# Designing a minibinder for argininosuccinate lyase

The target is argininosuccinate lyase from Paracoccaceae, possibly a single domain of it.

Target sequence: MIGRSAFTVVALAAMTLPALADDVTFTLSNMSSADLTEFYASPVGNDNWEENILGGGVLSAGASGEVTINGAQGCDYDLRMVFADGDVVEDSSNICDTATYTIQ

Starting binder: SKEEEIMILIEKSINVLEDVIENEEEENEDNHKGLIVLKKMKKRILEGMFREDQFERLFNVVKEFVEGADEELEELVEEAIEILA

Backbone model:
Amino acid sequence: MIGRSAFTVVALAAMTLPALADDVTFTLSNMSSADLTEFYASPVGNDNWEENILGGGVLSAGASGEVTINGAQGCDYDLRMVFADGDVVEDSSNICDTATYTIQ
Amino acid sequence: SKEEEIMILIEKSINVLEDVIENEEEENEDNHKGLIVLKKMKKRILEGMFREDQFERLFNVVKEFVEGADEELEELVEEAIEILA
């Protein structure tokens, strides 16, 4: 079909959008004084937390571990951290730009 | 305090956005997502979890979700970003 618009150059700028990452991996470093018993990550704008990424394990105070978020929906994620002493911390982060997420 | 100013802007933004959503002819998923983020920020302040850098990021997420939804809403979100910057 021949376009009727006189040289409306369709903007090619849409090709600059980052691809949605299939999986995102980062290091979770617990530099706090309490053991981390639950860790959740969900896209910002979602109403519910996904599964506990630690899966019943514990990330001890001072320890680090690798976290993989499969099928990431963009880069902006809410994080929920539940500690053995009952403290709960929530944060929001760009998981695509984060090599290490440090809990203090 | 900044925390008090930000809470006021969050509550005003929630009120405006809820009204926008109620008057929509068709569901707008982005407006609903924006409302979810605003309510999370309110909950975090009530739980003693106010952080300027986190809230600036979240307001920028709201700004993207609610782009074009309502001029007053966009001004409120921009004001919050300026306070937090």
């Amino acid at each position: 079909m021949i376009g009727r618009s006189a040289f409306t150059v369709v903007a090619l700028a849409a090709m600059t959008l980052p691809a949605l990452a299939d999986d995102v991996t980062f290091t979770l470093s617990n530099m706090s004084s309490a053991d981390l018993t639950e860790f959740y990550a969900s896209p910002v704008g979602n109403d519910n937390w996904e599964e506990n990424i630690l899966g019943g394990g514990v990330l001890s105070a001072g320890a680090s571990g690798e976290v993989t978020i499969n099928g990431a929906q963009g880069c902006d994620y809410d994080l929920r951290m539940v500690f053995a002493d009952g403290d709960v911390v929530e944060d929001s982060s760009n998981i695509c730009d984060t090599a290490t997420y440090t809990i203090q | 305090s900044k925390e008090e100013e930000i809470m006021i802007l969050i509550e005003k933004s929630i009120n405006v956005l809820e009204d926008v959503i109620e008057n929509e002819e068709e569901e707008n998923e982005d407006n609903h997502k924006g409302l979810i983020v605003l309510k999370k920020m309110k909950k975090r302040i009530l739980e003693g979890m106010f952080r300027e850098d986190q809230f600036e990021r979240l307001f920028n997420v709201v700004k993207e979700f609610v782009e074009g939804a309502d001029e007053e809403l966009e001004e409120l979100v921009e004001e919050a970003i300026e306070i937090l910057a």

All structures and binding effects here are computed rather than measured, so experiments might show something different.

## 1. H32D/V61I

The starting binder, our first reference, has no reliable placement on the target, so its contacts are unknown. What follows from H32D in helix 2 and V61I in helix 3?

Prediction: The modelled interaction gets stronger, and this variant becomes the reference. I61 rests against target V44 and D76, while D32 makes no lasting contact. The larger isoleucine plausibly improves packing, though neither mutation is tested alone.

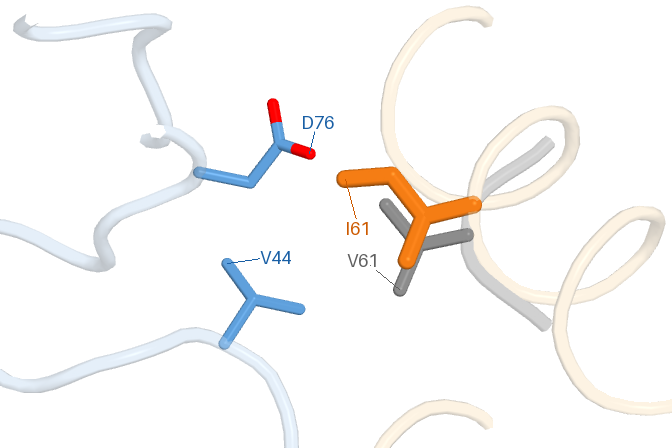
V61I beside target V44 and D76, with the old side chain gray, the new one orange and target residues blue. The close-ups each come from a single predicted structure, whose polar contacts are dashed; the discussion ignores those that don't recur across predictions.

## 2. V37T/K40H/L58Y

Binder V37 touches target V44, and binder L58 touches target V44 and S92. Binder K40 forms a salt bridge with target D78 and a hydrogen bond to the target's N46 backbone. What happens when all three change?

Prediction: The modelled interaction gets much weaker, and the reference stays. The variant has no dependable pose. Mostly neutral histidine may forfeit the salt bridge, or the other mutations may disturb packing around target V44.

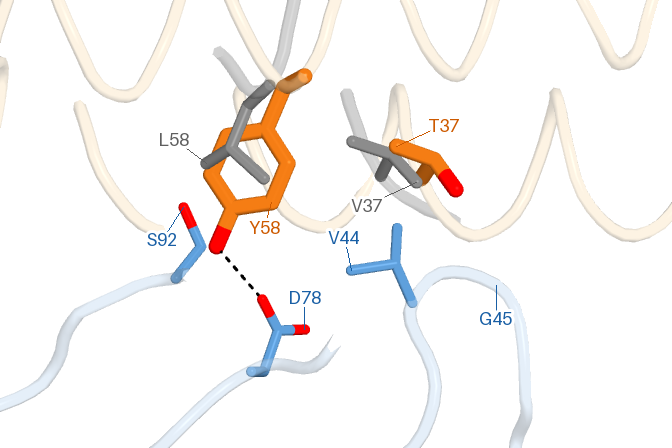
L58Y and V37T with target V44, G45, D78 and S92.

## 3. L58H

What if only L58, lying against target V44 and S92, is changed to histidine?

Prediction: A much weaker modelled interaction results, so leucine stays. The binder can no longer be placed with confidence. A polar ring probably suits the nonpolar side chain of target V44 less well than leucine does.

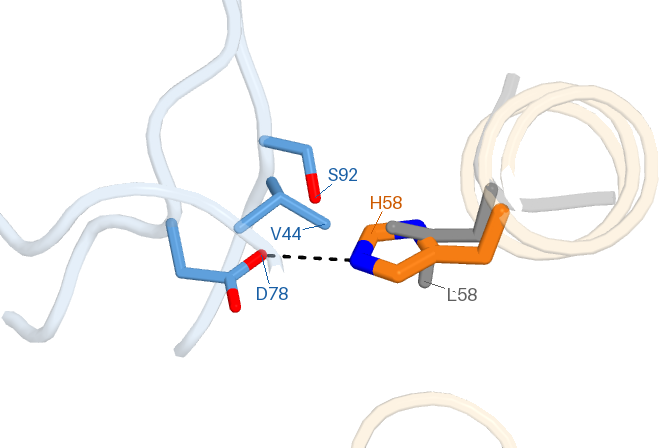
L58H near target V44, D78 and S92.

## 4. R57K

R57 in helix 3 donates a hydrogen bond to the backbone of target S92. How does lysine, with the same charge, compare?

Prediction: The modelled interaction weakens, and R57 is retained. No reliable pose emerges, which suggests that arginine's reach or hydrogen-bonding geometry matters beyond its charge.

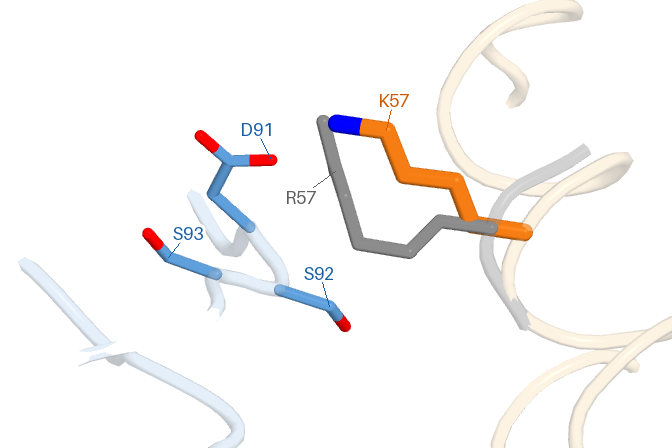
R57K with target D91, S92 and S93.

## 5. K40H/L58K/I61P

Binder K40 pairs with target D78, while binder L58 and I61 both lean on target V44. What do histidine, lysine and proline do in their places?

Prediction: They make the modelled interaction far weaker and are discarded. The pose is uncertain. A lost salt bridge, a charge at a nonpolar contact and proline's disruption of helix 3 are all possible causes.

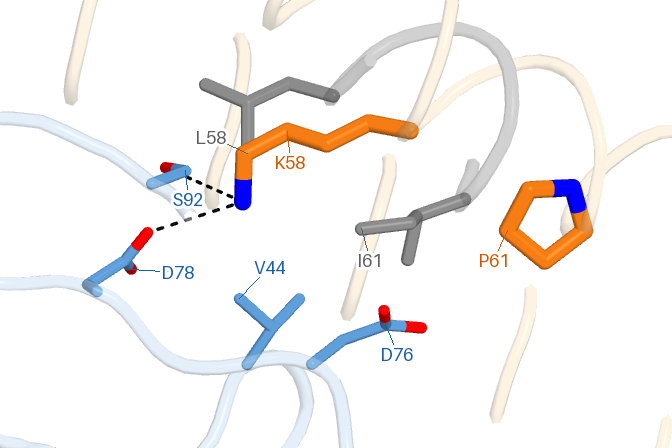
L58K and I61P beside target V44, D76, D78 and S92.

## 6. K40R

K40 in helix 2 reaches the target's D78 side chain and N46 backbone. What does arginine do here?

Prediction: The modelled interaction gets much stronger, and K40R enters the reference. R40 keeps the salt bridge and the bond to target N46, and adds a hydrogen bond to the backbone of target D47. Its broad guanidinium group seems able to serve the acid and the loop together, outweighing the loss of binder Q54's bond to the target E90 backbone.

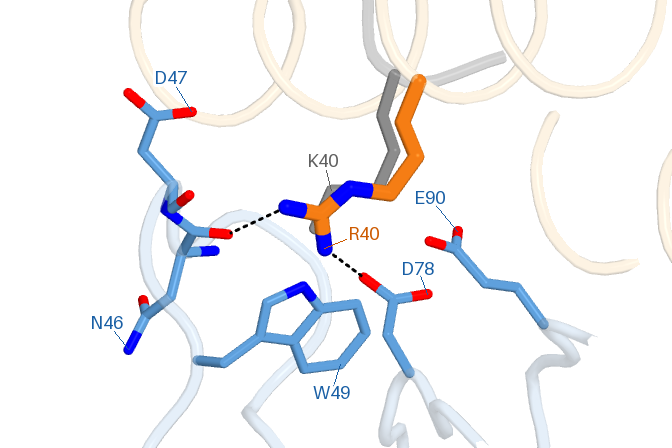
K40R among target N46, D47, W49, D78 and E90.

## 7. Q54N/F65Y

In helix 3, Q54 hydrogen-bonds to target D91, and F65 grazes target V44 and G45. What comes of shortening one and adding a hydroxyl to the other?

Prediction: The modelled interaction becomes much weaker, so neither mutation is kept. Yet N54 still bonds to target D91 and also reaches the target S92 backbone, while Y65 bonds to the target V44 backbone. These contacts do not explain the loss.

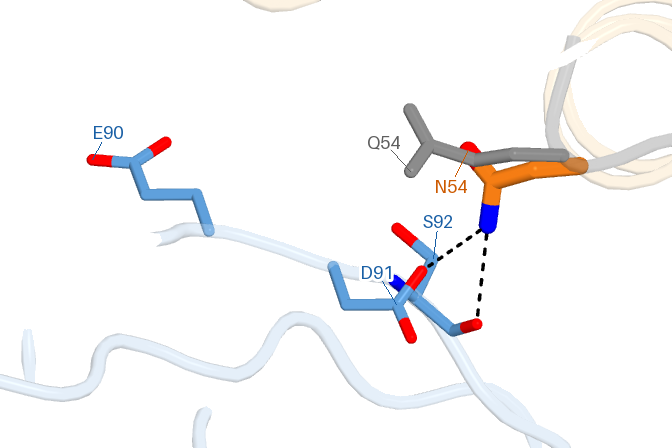
Q54N next to target E90, D91 and S92.

## 8. K33A/R44M

Binder K33 lies against target G45. Binder R44 forms salt bridges with target D78 and E90 and a hydrogen bond with target S92. How do nonpolar replacements fare?

Prediction: They leave the modelled interaction far weaker and the reference unchanged. No trustworthy pose remains. Methionine cannot pair with the target's acids, a likely cause, although K33A may contribute.

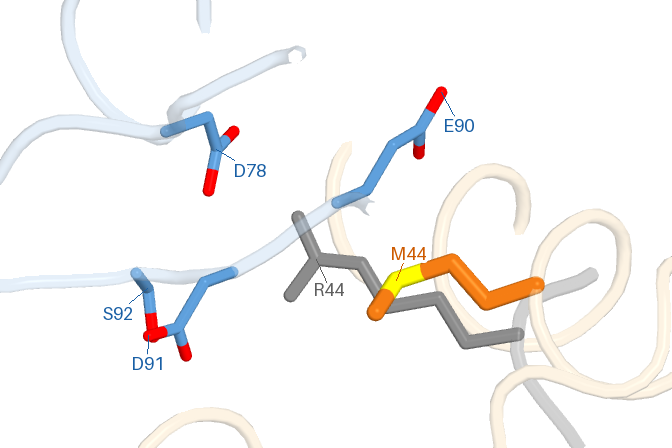
R44M with target D78, E90, D91 and S92.

## 9. R40K/K43R/M49V

Binder R40 engages target N46, D47 and D78. Binder K43 pairs with target E90 but sits near the like-charged target R80, and binder M49, in a loop, covers target V89 and E90. What is the effect of three chemically conservative mutations?

Prediction: The modelled interaction weakens sharply, and all three are dropped. The binder's placement becomes unreliable. Reversing step 6 probably accounts for some of this, but the shares of K43R and M49V are unknown.

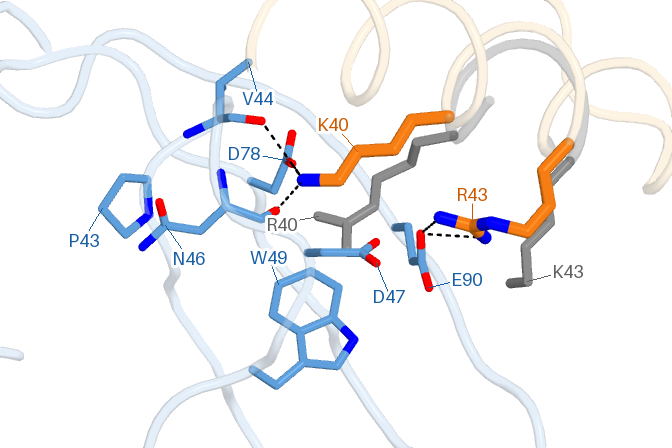
R40K and K43R with target P43, V44, N46, D47, W49, D78 and E90.

## 10. D19E

D19 in helix 1 has no persistent contact with the target. What does lengthening it do?

Prediction: The modelled interaction is about the same, and the reference keeps D19. Glutamate also finds no steady partner, so the interface presumably feels little difference.

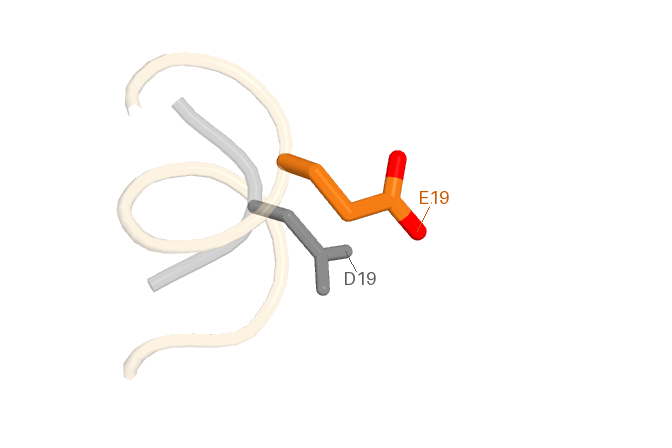
D19E, with no target residue close enough to show.

## 11. R40K/R51K

Binder R40 bonds to target N46, D47 and D78, and the binder's loop residue R51 forms a salt bridge with target D91. What if both become lysine?

Prediction: A weaker modelled interaction follows, and both arginines stay. K40 holds target N46 and D78 but loses the D47 backbone, while K51 only brushes target D91. Either loss could matter. Since a pose survives with K40 here, K43R or M49V probably contributes in step 9.

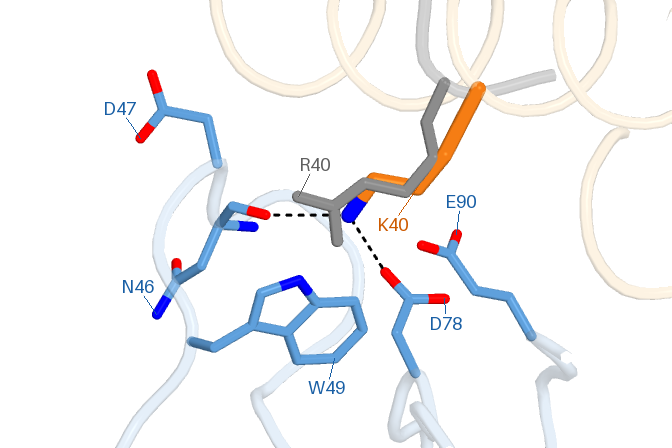
R40K among target N46, D47, W49, D78 and E90.

## 12. I36R/Q54N/I61S

Binder I36 rests on target G45 and D47, binder Q54 bonds to target D91, and binder I61 meets target V44 and D76. How does this combination compare?

Prediction: The modelled interaction is much weaker, and the reference stands. R36 bonds to the target G45 backbone and still touches target D47, but N54 and S61 scarcely reach their partners, and R40 loses its bond to target D47. The new hydrogen bond apparently cannot offset these losses.

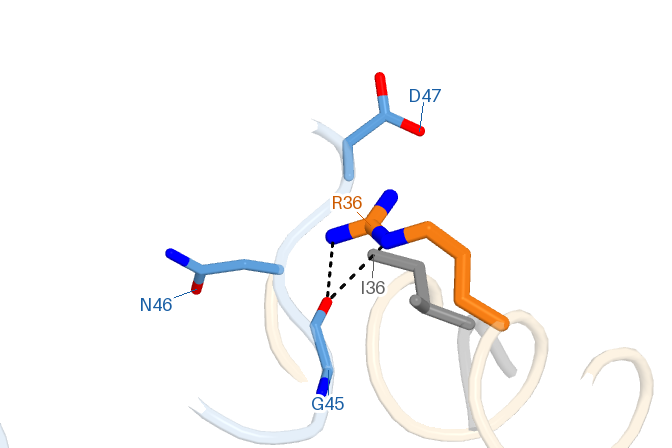
I36R beside target G45, N46 and D47.

## 13. Q54V

Binder Q54 hydrogen-bonds to target D91. What happens with valine, whose side chain is nonpolar?

Prediction: The modelled interaction strengthens, and Q54V joins the reference. V54 only skims target D91 and S92, so the contacts do not account for the gain. Glutamine's bond appears dispensable, perhaps because it barely repays the cost of fixing a flexible, hydrated side chain in place.

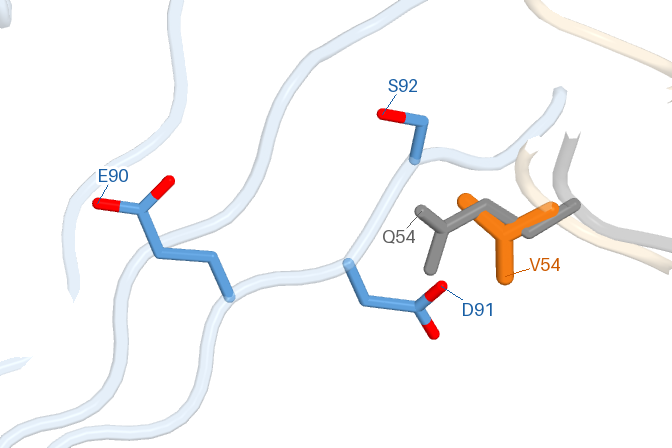
Q54V near target E90, D91 and S92.

## 14. R40E/R44V

Binder R40 now touches target N46, D47, W49 and D78, while binder R44 engages target D78, E90, D91 and S92. What follows from reversing one charge and removing the other?

Prediction: The modelled interaction gets far weaker, so the arginines remain. No convincing pose is found. E40 probably repels target D78, and a valine at binder position 44 offers the acids no countercharge.

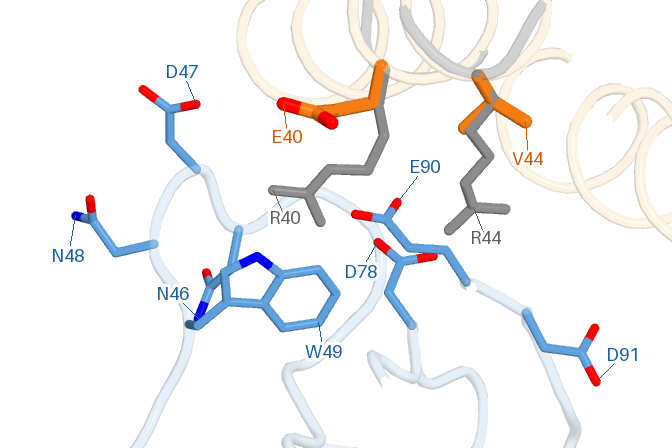
R40E and R44V, overlaid on the reference's pose, with target N46, D47, N48, W49, D78, E90 and D91.

## 15. E56L

E56 in helix 3 has no regular partner on the target. What does leucine change?

Prediction: The modelled interaction is essentially unchanged, and E56 stays. L56 makes no lasting contact either, so this position probably lies outside the interface even though its neighbour R57 takes part.

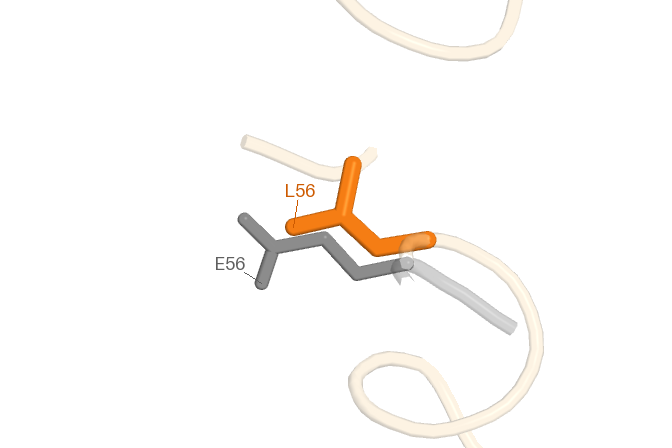
E56L, with no target residue near enough to draw.

## 16. N15S/D32N/V37A

Binder N15 and D32 lack stable target contacts, while binder V37 sits against target V44. What results from mutating them together?

Prediction: The modelled interaction gets stronger, and all three are carried forward. S15 and N32 remain without steady partners, and A37 lightly touches target V44 and G45. Elsewhere, R40 gains a hydrogen bond to target S42 and packing against target D78, F65 settles onto target V44, and K43 is no longer close to target R80. The smaller alanine may allow a closer fit, but no variant isolates it.

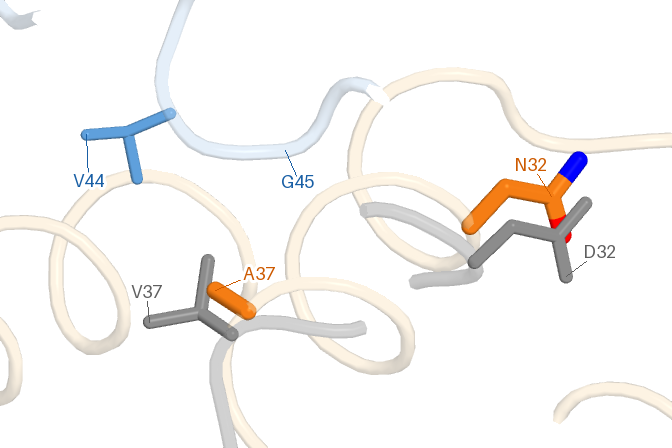
V37A and D32N with target V44 and G45.

## The resulting design

The best design carries N15S/H32N/V37A/K40R/Q54V/V61I. Its modelled interaction is much stronger than the starting binder's, and its interface is predicted with confidence.

Final binder: SKEEEIMILIEKSISVLEDVIENEEEENEDNNKGLIALKRMKKRILEGMFREDVFERLFNIVKEFVEGADEELEELVEEAIEILA

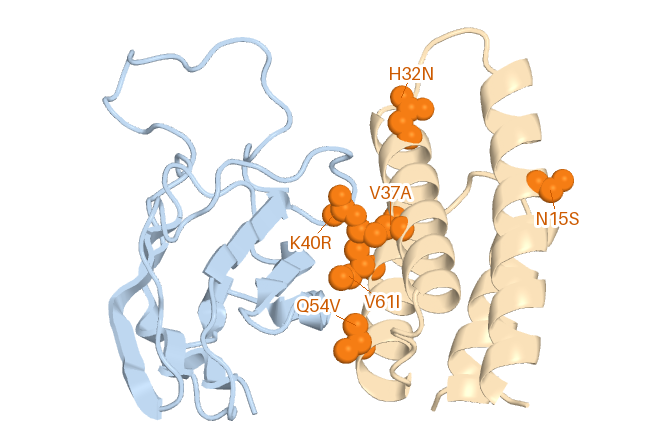
The whole final complex, with the target pale blue, the binder pale orange and side chains that differ from the start as orange spheres.

## What this target wants

The predictions favor arginines facing the target's acids and backbone. The clearest case is binder R40, which links target D78 to S42 and N46. Binder R57, at the target S92 backbone, also does better than lysine. Binder R44 pairs with target D78 and E90, and binder R51 with target D91, though neither is mutated alone.

They also favor nonpolar packing: binder L58, I61 and F65 around target V44, binder I36 alongside K33 at the target's G45 loop, and binder M49 on target V89 and E90. Valine is preferred to glutamine at binder position 54, and alanine is accommodated at 37.

The predictions argue against removing the positive charges at binder positions 40 and 44, putting polar residues at 58, and using combinations with serine or proline at 61. Single mutations at 19 and 56 offer little, and an added hydrogen bond does not guarantee stronger predicted binding.